A minibinder against a VOC domain-containing protein

A tryptophan stands out on one of the strands of the target, a VOC domain-containing protein, within a largely hydrophobic site bordered by proline-bearing loops. All the complexes described here were computed, as were the effects of the edits on binding, and nothing was measured.

Target sequence: MSRAQLALRVSDLEASITFYSKLFGTEPAKRREGYANFAITEPPLKLVLIEGEPGQDTRLDHLGVEVDSTGQVNAATTRLRDAGLATFEENDTSCCYALQDKVWVHGPGQEPWEVYVVKADADALGKSAAPNATGDGCHTTQAPEPASASAGCGCG

Starting binder sequence: NDFIITFDKDKGVELEIFDENDDPDDILRIYLYFLSPDKYSIELEFKGRRIRLDLSRFRRRRRR

Computed backbone of the complex, before any changes:
């Protein structure tokens, strides 16, 4: 039901895709410029690869848990807060062609963890016809912004 | 709930993902530990199989 998410920042996306396809025995489920993910069934893992600076070693970008409903995100938020963690919620946030509800917490090494649900997939966004996607321009890319959610648009 | 995250300053972080059917053979465990100032490890364990990824530490700059 839930699926773990592991998001890595890699210096050579194509080489990383080749390596992880062999390691897990599956091809990417999604590929975009600078981005790929794998929907691995065994183990139940969403592996996300984000292209970073050339010449850098692979490093952890963030971790997460994909759940099935906003209710599960809300339950997780309550439980994490009751455990004394600072939580940061983003509801109805649009990120990388997906409408999501999510909560962030940070681990003891400052690593970001998100618990999130995808409420609408890329097909639904395509059906709503994002009006600013025309031709070759900048589709998209959410501006690089908010530092507080620097891993934020994980695009999982 | 179908997952638990445990934060431990000495051992690192452990995530457990449970099947809603409560099948113990379907628990995914992810362990994150720091091996050295420059390296850490992520270990995934599922149905008795283990995969280990050794990663460089996230680059940190002192600020201020």
């Amino acid at each position: 039901m839930s699926r773990a998410q592991l998001a890595l920042r890699v210096s050579d996306l194509e080489a990383s895709i080749t390596f992880y396809s062999k390691l897990f025995g599956t091809e990417p489920a999604k590929r975009r410029e600078g981005y790929a993910n794998f929907a691995i069934t065994e183990p139940p893992l969403k592996l996300v690869l984000i292209e970073g600076e050339p010449g850098q070693d692979t490093r952890l970008d963030h971790l997460g848990v994909e759940v099935d409903s906003t209710g599960q995100v809300n339950a997780a938020t309550t439980r994490l807060r009751d455990a004394g963690l600072a939580t940061f919620e983003e509801n109805d946030t649009s990120c990388c062609y997906a409408l999501q509800d999510k909560v962030w917490v940070h681990g003891p090494g400052q690593e970001p963890w998100e618990v999130y649900v995808v409420k609408a997939d890329a097909d639904a966004l395509g059906k709503s016809a994002a009006p600013n996607a025309t031709g070759d321009g900048c589709h998209t890319t959410q501006a690089p912004e908010p530092a507080s959610a620097s891993a934020g648009c994980g695009c999982g | 709930n179908d997952f638990i995250i445990t934060f431990d300053k000495d051992k690192g972080v452990e995530l457990e993902i449970f099947d809603e059917n409560d099948d113990p053979d379907d628990i995914l465990r992810i362990y994150l530990y720091f091996l050295s100032p420059d390296k850490y490890s992520i270990e995934l364990e599922f149905k008795g199989r283990r995969i280990r990824l050794d990663l460089s530490r996230f680059r940190r700059r002192r600020r201020r």

The 64-residue binder laid five strands across this site. Strands 1 and 2 covered the tryptophan, target W113, and nearby V65. Strands 3 and 4 reached the target loops around P43 and G109, while strand 5 made backbone hydrogen bonding contact with target T58. Each candidate carried one edit to the baseline, meaning the best design up to that point.

1. F58Q was predicted to strengthen binding. In the loop after binder strand 5, the phenylalanine had only grazed target R59 and L60, and the glutamine made similarly light contact with target R59 and N132. A polar side chain probably suited so little burial. Elsewhere, binder S56 gained a backbone hydrogen bond with target L60, binder R57 bonded to the backbone of target G109, and binder I30 met target A4. This candidate became the baseline.

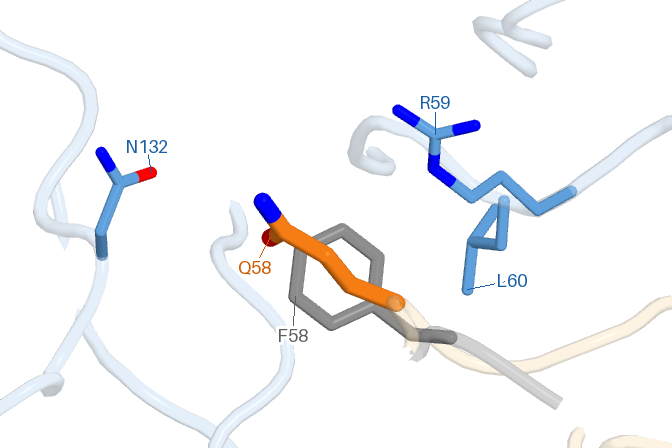
F58Q near target R59, L60 and N132, with the old side chain in gray, the new one in orange and target residues in blue. Here and below, any dashes link polar atoms that lie close in one sampled model; the text counts only contacts that most of the models share.

2. N1L, at the start of strand 1, was predicted to weaken binding. The asparagine had made a hydrogen bond through its backbone to target S2, and with leucine the binder could not be placed reliably. Leucine offers the same backbone groups, so the old contact did not explain the result.

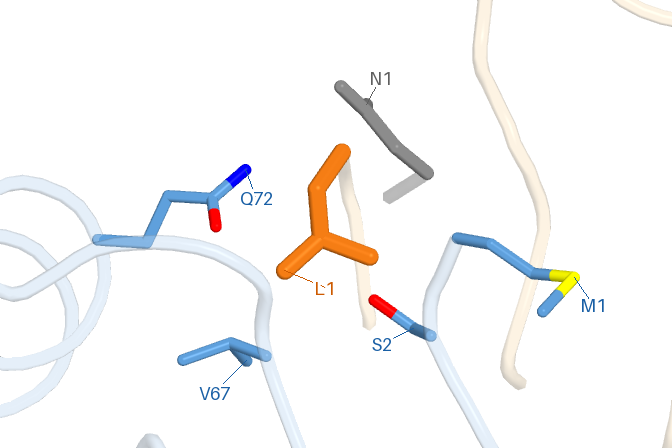
N1L with target M1, S2, V67 and Q72.

3. S56E left predicted binding about the same and was not kept. On strand 5, the serine had paired its backbone with target T58 and L60 and rested against target R59. Glutamate preserved the T58 and R59 contacts, lost the L60 bond and brought its negative charge close to target D57. Neither apparent drawback carried a clear cost.

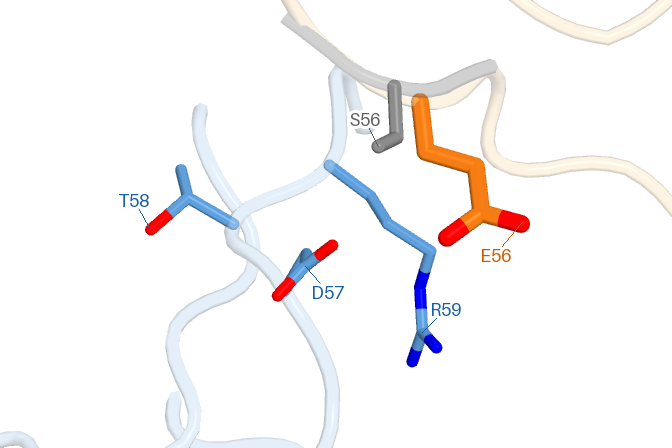
S56E beside target D57, T58 and R59.

4. F34I, on strand 3, made no appreciable difference to predicted binding. The ring had lain against target P108, G109 and E111, and isoleucine retained P108 and G109 while some packing shifted elsewhere. A smaller hydrophobic side chain seemed adequate beside this loop, but the baseline kept its phenylalanine.

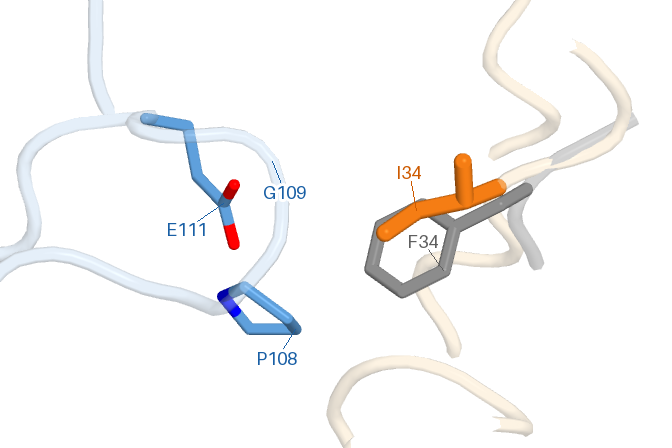
F34I with target P108, G109 and E111.

5. F3D was predicted to impair binding. This strand 1 phenylalanine had covered target V65 and V115, and the aspartate candidate gave no dependable model of the complex. Valines offer a carboxylate nothing to replace the water it sheds on burial, so both the charge and the missing ring may have contributed.

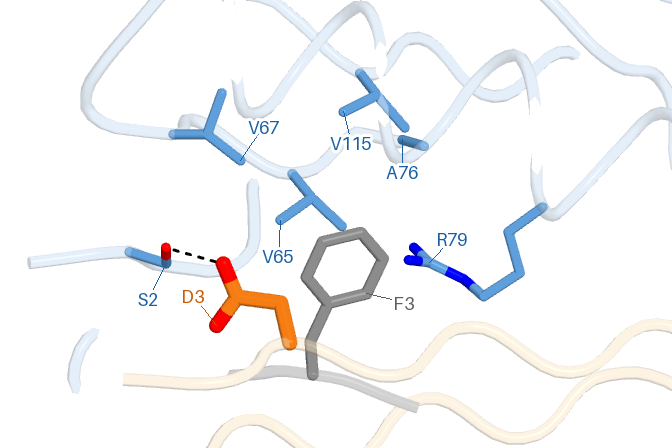
F3D among target V65, V67, A76, R79 and V115.

6. F3L was predicted to weaken binding greatly. With leucine in place of the ring on target V65 and V115, the binder's position was again uncertain. Since leucine is uncharged and hydrophobic, charge could not account for both results at this position. The likelier common cause was the loss of phenylalanine's reach and flat face.

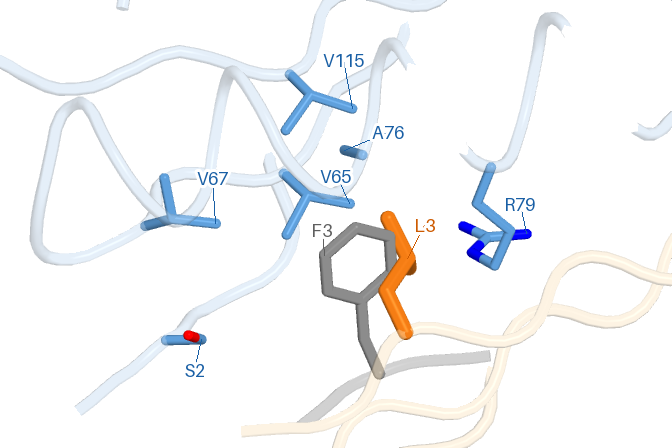
F3L among target V65, V67, A76, R79 and V115.

7. F46S, on strand 4, was predicted to impair binding. The phenylalanine had spanned the target loop of E42, P43 and P44, whereas the serine candidate had no trustworthy placement. Aromatic rings stack well against prolines, and a small polar side chain presumably could not replace that surface.

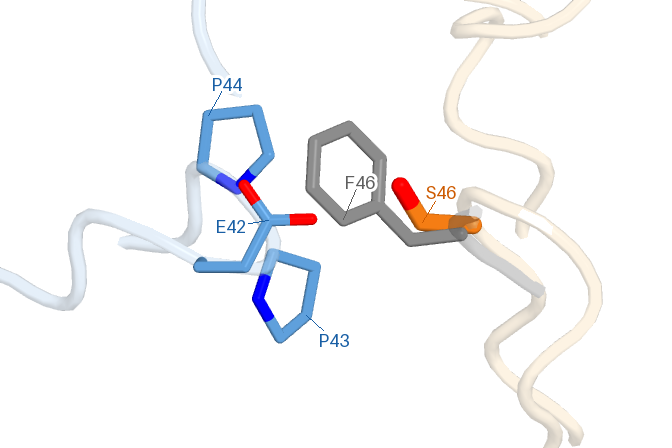
F46S at the target loop of E42, P43 and P44.

8. I30W was predicted to weaken binding. The isoleucine on strand 3 had sat against target A4, and no reliable complex emerged with tryptophan. Touching a residue as short as alanine suggests a close approach to the target strand, so there may have been too little room for an indole.

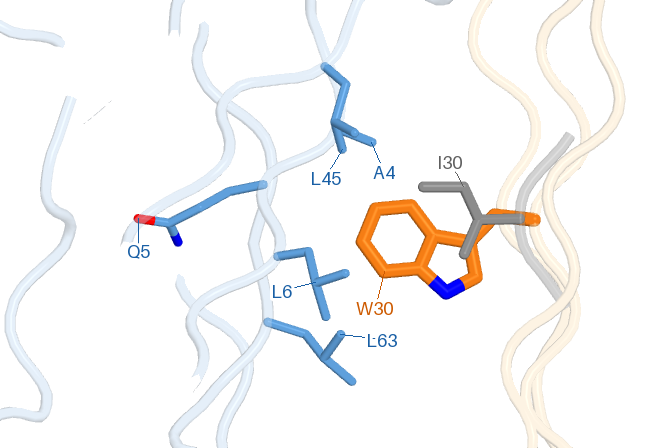
I30W with target A4, Q5, L6, L45 and L63.

9. With L15I, binding was predicted to weaken sharply. The leucine on strand 2 had bridged target A4, V65 and W113, and its isomer left the binding arrangement unresolved. The two have the same volume, which pointed to shape: isoleucine branches next to the backbone, whereas leucine carries its fork farther out.

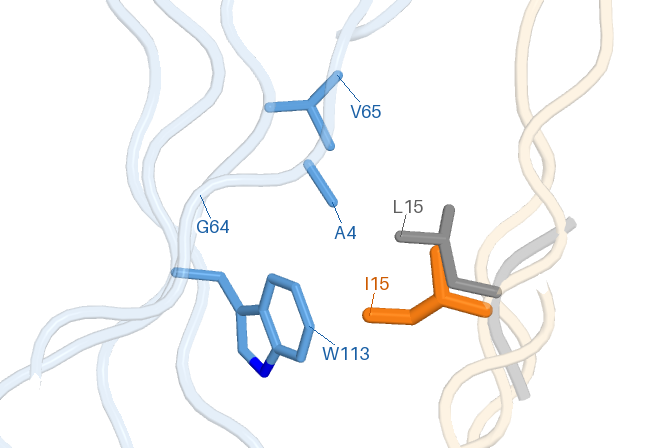
L15I with target A4, G64, V65 and W113.

10. V13A, also on strand 2, was predicted to improve binding greatly. Valine had touched target P108 and W113, and alanine kept only W113. Binder F3 gained target V67 and binder L28 regained target P43, while binder I17 and I42 lost target R3 and L60, respectively. The smaller residue may have let the sheet settle more comfortably around the tryptophan, although this exchange of contacts did not explain the size of the gain. The edit was carried forward with F58Q.

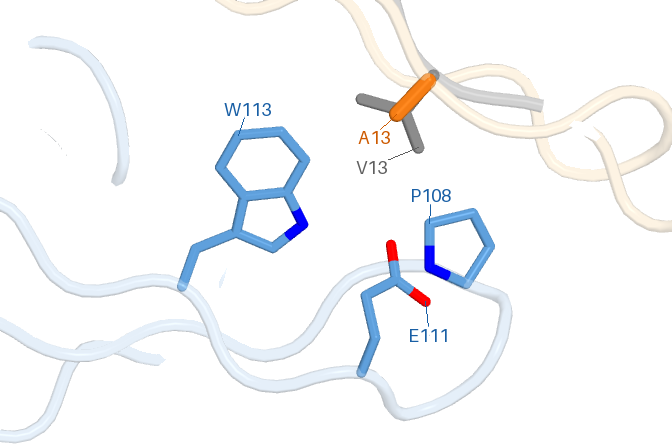
V13A beside target P108, E111 and W113.

11. F7E was predicted to impair binding severely. From strand 1, the phenylalanine had occupied a pocket lined by target L85, G107, P108 and W113. The glutamate candidate could not be positioned with any certainty, plausibly because it offered a charge to a largely nonpolar pocket.

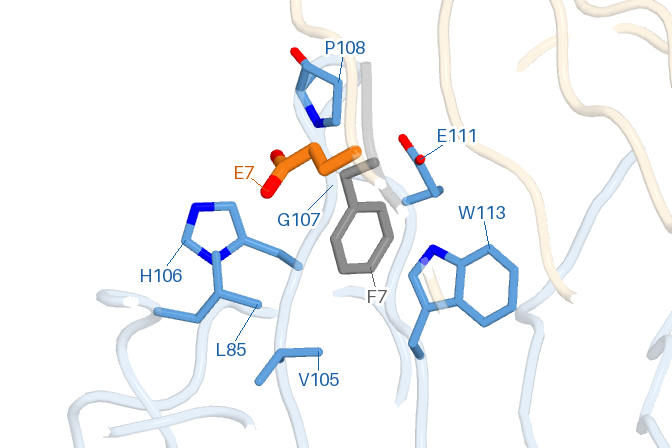
F7E among target L85, V105, G107, P108 and W113.

12. I42W was predicted to strengthen binding. The isoleucine on strand 4 had scarcely reached target L6, but tryptophan packed against both L6 and L45, apparently filling spare room. Binder L32 also gained target L60 and L63, and binder I17 exchanged target V65 for R3. Contacts from binder L28 to target P43 and binder L55 to target T58 were lost. The edit joined F58Q and V13A in the baseline.

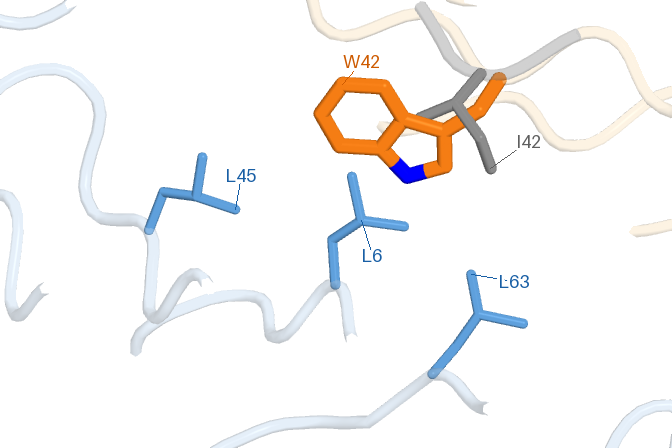
I42W with target L6, L45 and L63.

13. F7Y was predicted to weaken binding greatly. Tyrosine stayed against target L85, G107 and P108 but lost the phenylalanine's contacts with V105 and W113, and binder F3 traded target V67 for R79. Taken with the glutamate result, this suggested that the pocket tolerated polar groups poorly, even a hydroxyl on an otherwise unchanged ring.

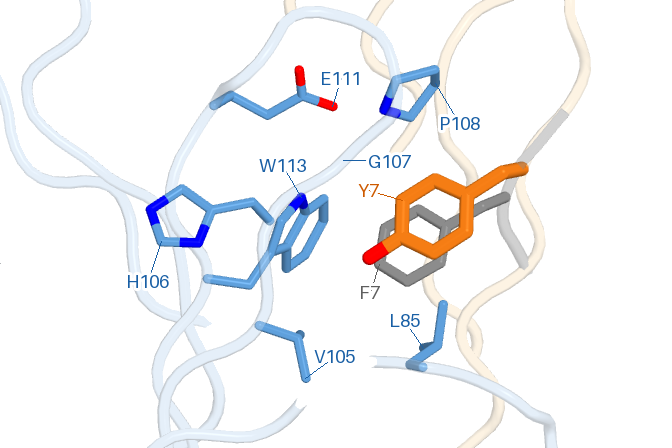
F7Y among target L85, V105, G107, P108 and W113.

14. L28F, on strand 3, was predicted to impair binding substantially. The ring kept leucine's contacts with target A4 and P44 and added P43, while binder L44 came away from target L45. The extra bulk may have disturbed the neighbouring strand, though the contact changes were modest for so large an effect.

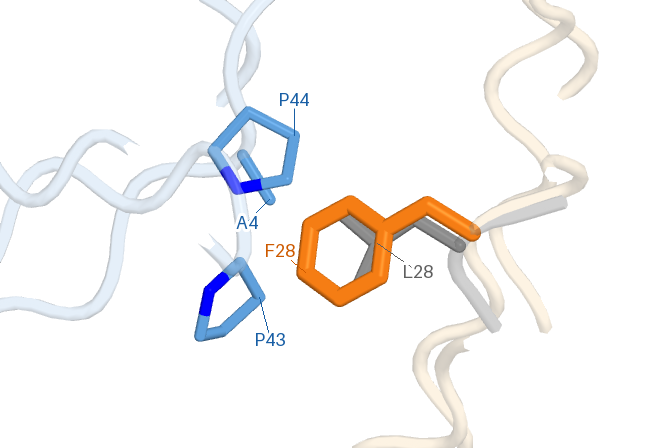
L28F beside target A4, P43 and P44.

15. F34I, now made on the baseline containing A13 and W42, again left predicted binding essentially unchanged. Both phenylalanine and isoleucine lay against target P108 and G109. The agreement across two backgrounds suggested that this contact did not require an aromatic ring. The edit was not adopted.

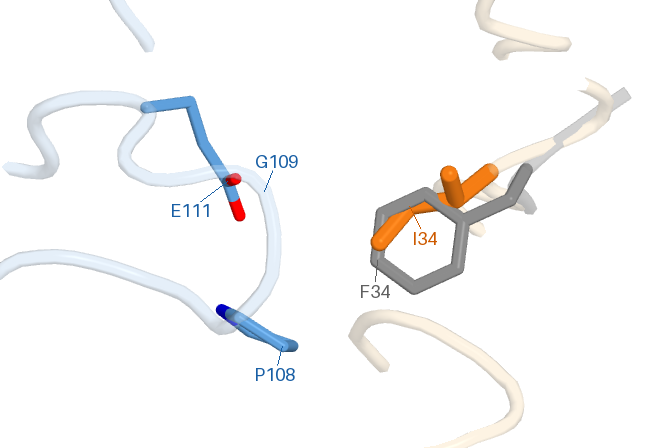
F34I beside target P108, G109 and E111.

16. L15V was predicted to weaken binding. Valine still touched target W113 but fell short of A4 and V65, although binder I17 picked up the V65 contact. Valine and isoleucine both branch at the beta carbon, and both fared worse here, consistent with a need for leucine's particular shape and reach.

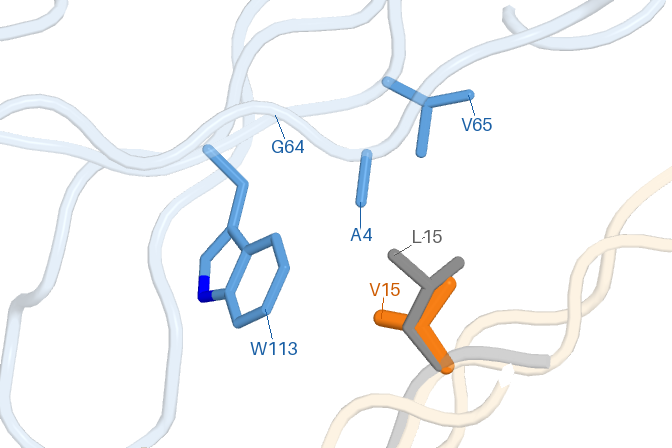
L15V with target A4, G64, V65 and W113.

17. L53W was predicted to impair binding severely. The leucine on strand 5 had only brushed target L6, L8 and Y20. Tryptophan pressed against target L6, Y20 and F24 and formed a hydrogen bond to Y20, but binder I51 lost target F24 and binder L32 lost target L60. The indole seemed to make its contacts at the expense of other binder residues.

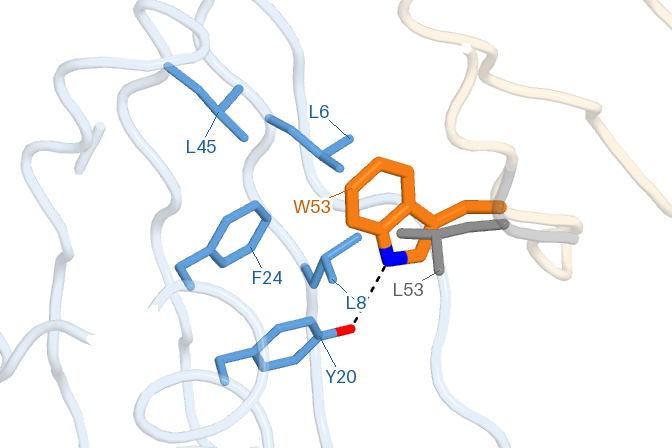
L53W among target L6, L8, Y20, F24 and L45.

18. S56N had no clear effect on predicted binding, and the baseline stood. Asparagine kept the backbone pairing with target T58 and L60 and the packing on target R59, adding a hydrogen bond to the T58 backbone. Binder Y40 also reached target E111. As with glutamate, the side chain appeared to matter little at a position that bonded mainly through its backbone.

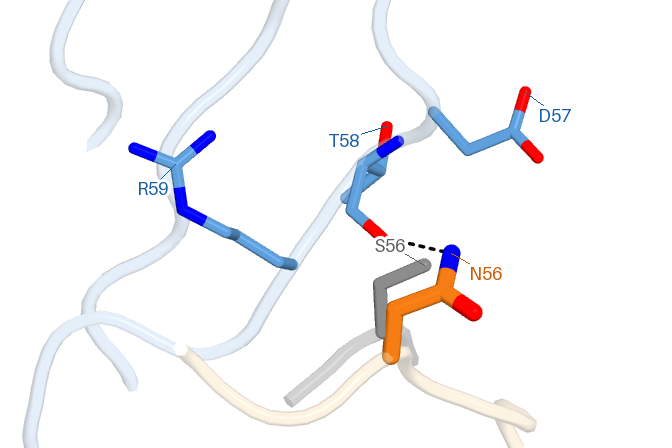
S56N beside target D57, T58 and R59.

19. L53T was predicted to weaken binding greatly. Leucine's contacts with target L6, L8 and Y20 had been light, yet the threonine candidate yielded no convincing complex. Since both a larger residue and a smaller, more polar one fared badly, the position probably called for a medium-sized hydrophobic side chain.

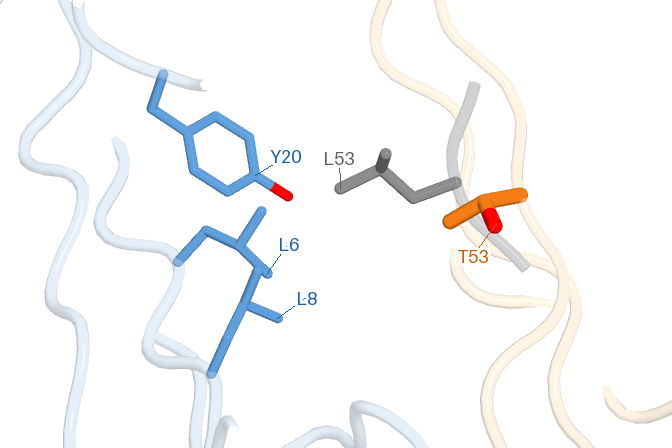
L53T with target L6, L8 and Y20.

The best design was candidate 12, which combined F58Q, V13A and I42W. It was predicted to bind far better than the starting design, and its interface was modelled with confidence.

Final binder sequence: NDFIITFDKDKGAELEIFDENDDPDDILRIYLYFLSPDKYSWELEFKGRRIRLDLSRQRRRRRR

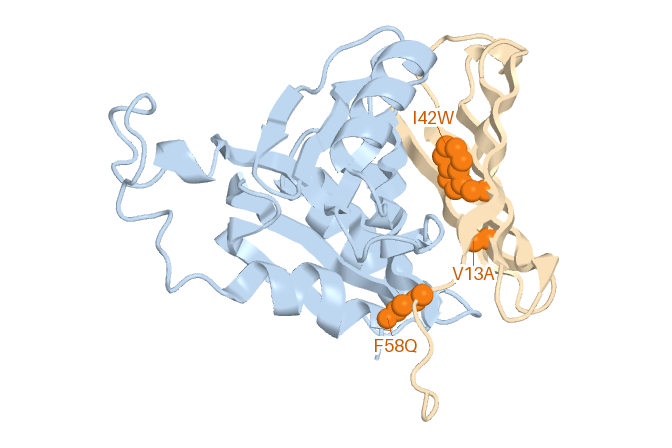
The whole final complex, with the target in pale blue, the binder in pale orange and the side chains changed by V13A, I42W and F58Q as orange spheres.

Around target W113, the predictions favored closely fitted nonpolar side chains. These were phenylalanine at binder position 7 for the pocket beside the tryptophan, alanine rather than valine at 13, and leucine at 15 to reach target A4 and V65. Phenylalanine at binder position 3 covered target V65, V67, A76 and V115. Farther across the sheet, they favored tryptophan at binder position 42 against target L6 and L45, phenylalanine at 46 on the target's P43 and P44, and leucine at 53. Binder position 56 paired its backbone with the target and accepted serine, asparagine or glutamate, position 34 accepted phenylalanine or isoleucine, and loop position 58 did better with glutamine than with phenylalanine.

The predictions disfavored removing the rings at binder positions 3 and 46, adding polarity at 7, beta branching at 15, bulky aromatics at 28, 30 and 53, and threonine at 53. Light contact alone was a poor guide to spare room, since tryptophan was favored at 42 and strongly disfavored at 53. As modelled, this target preferred a broad hydrophobic sheet, paired through the backbone at one edge, with each side chain sized to the surface opposite it.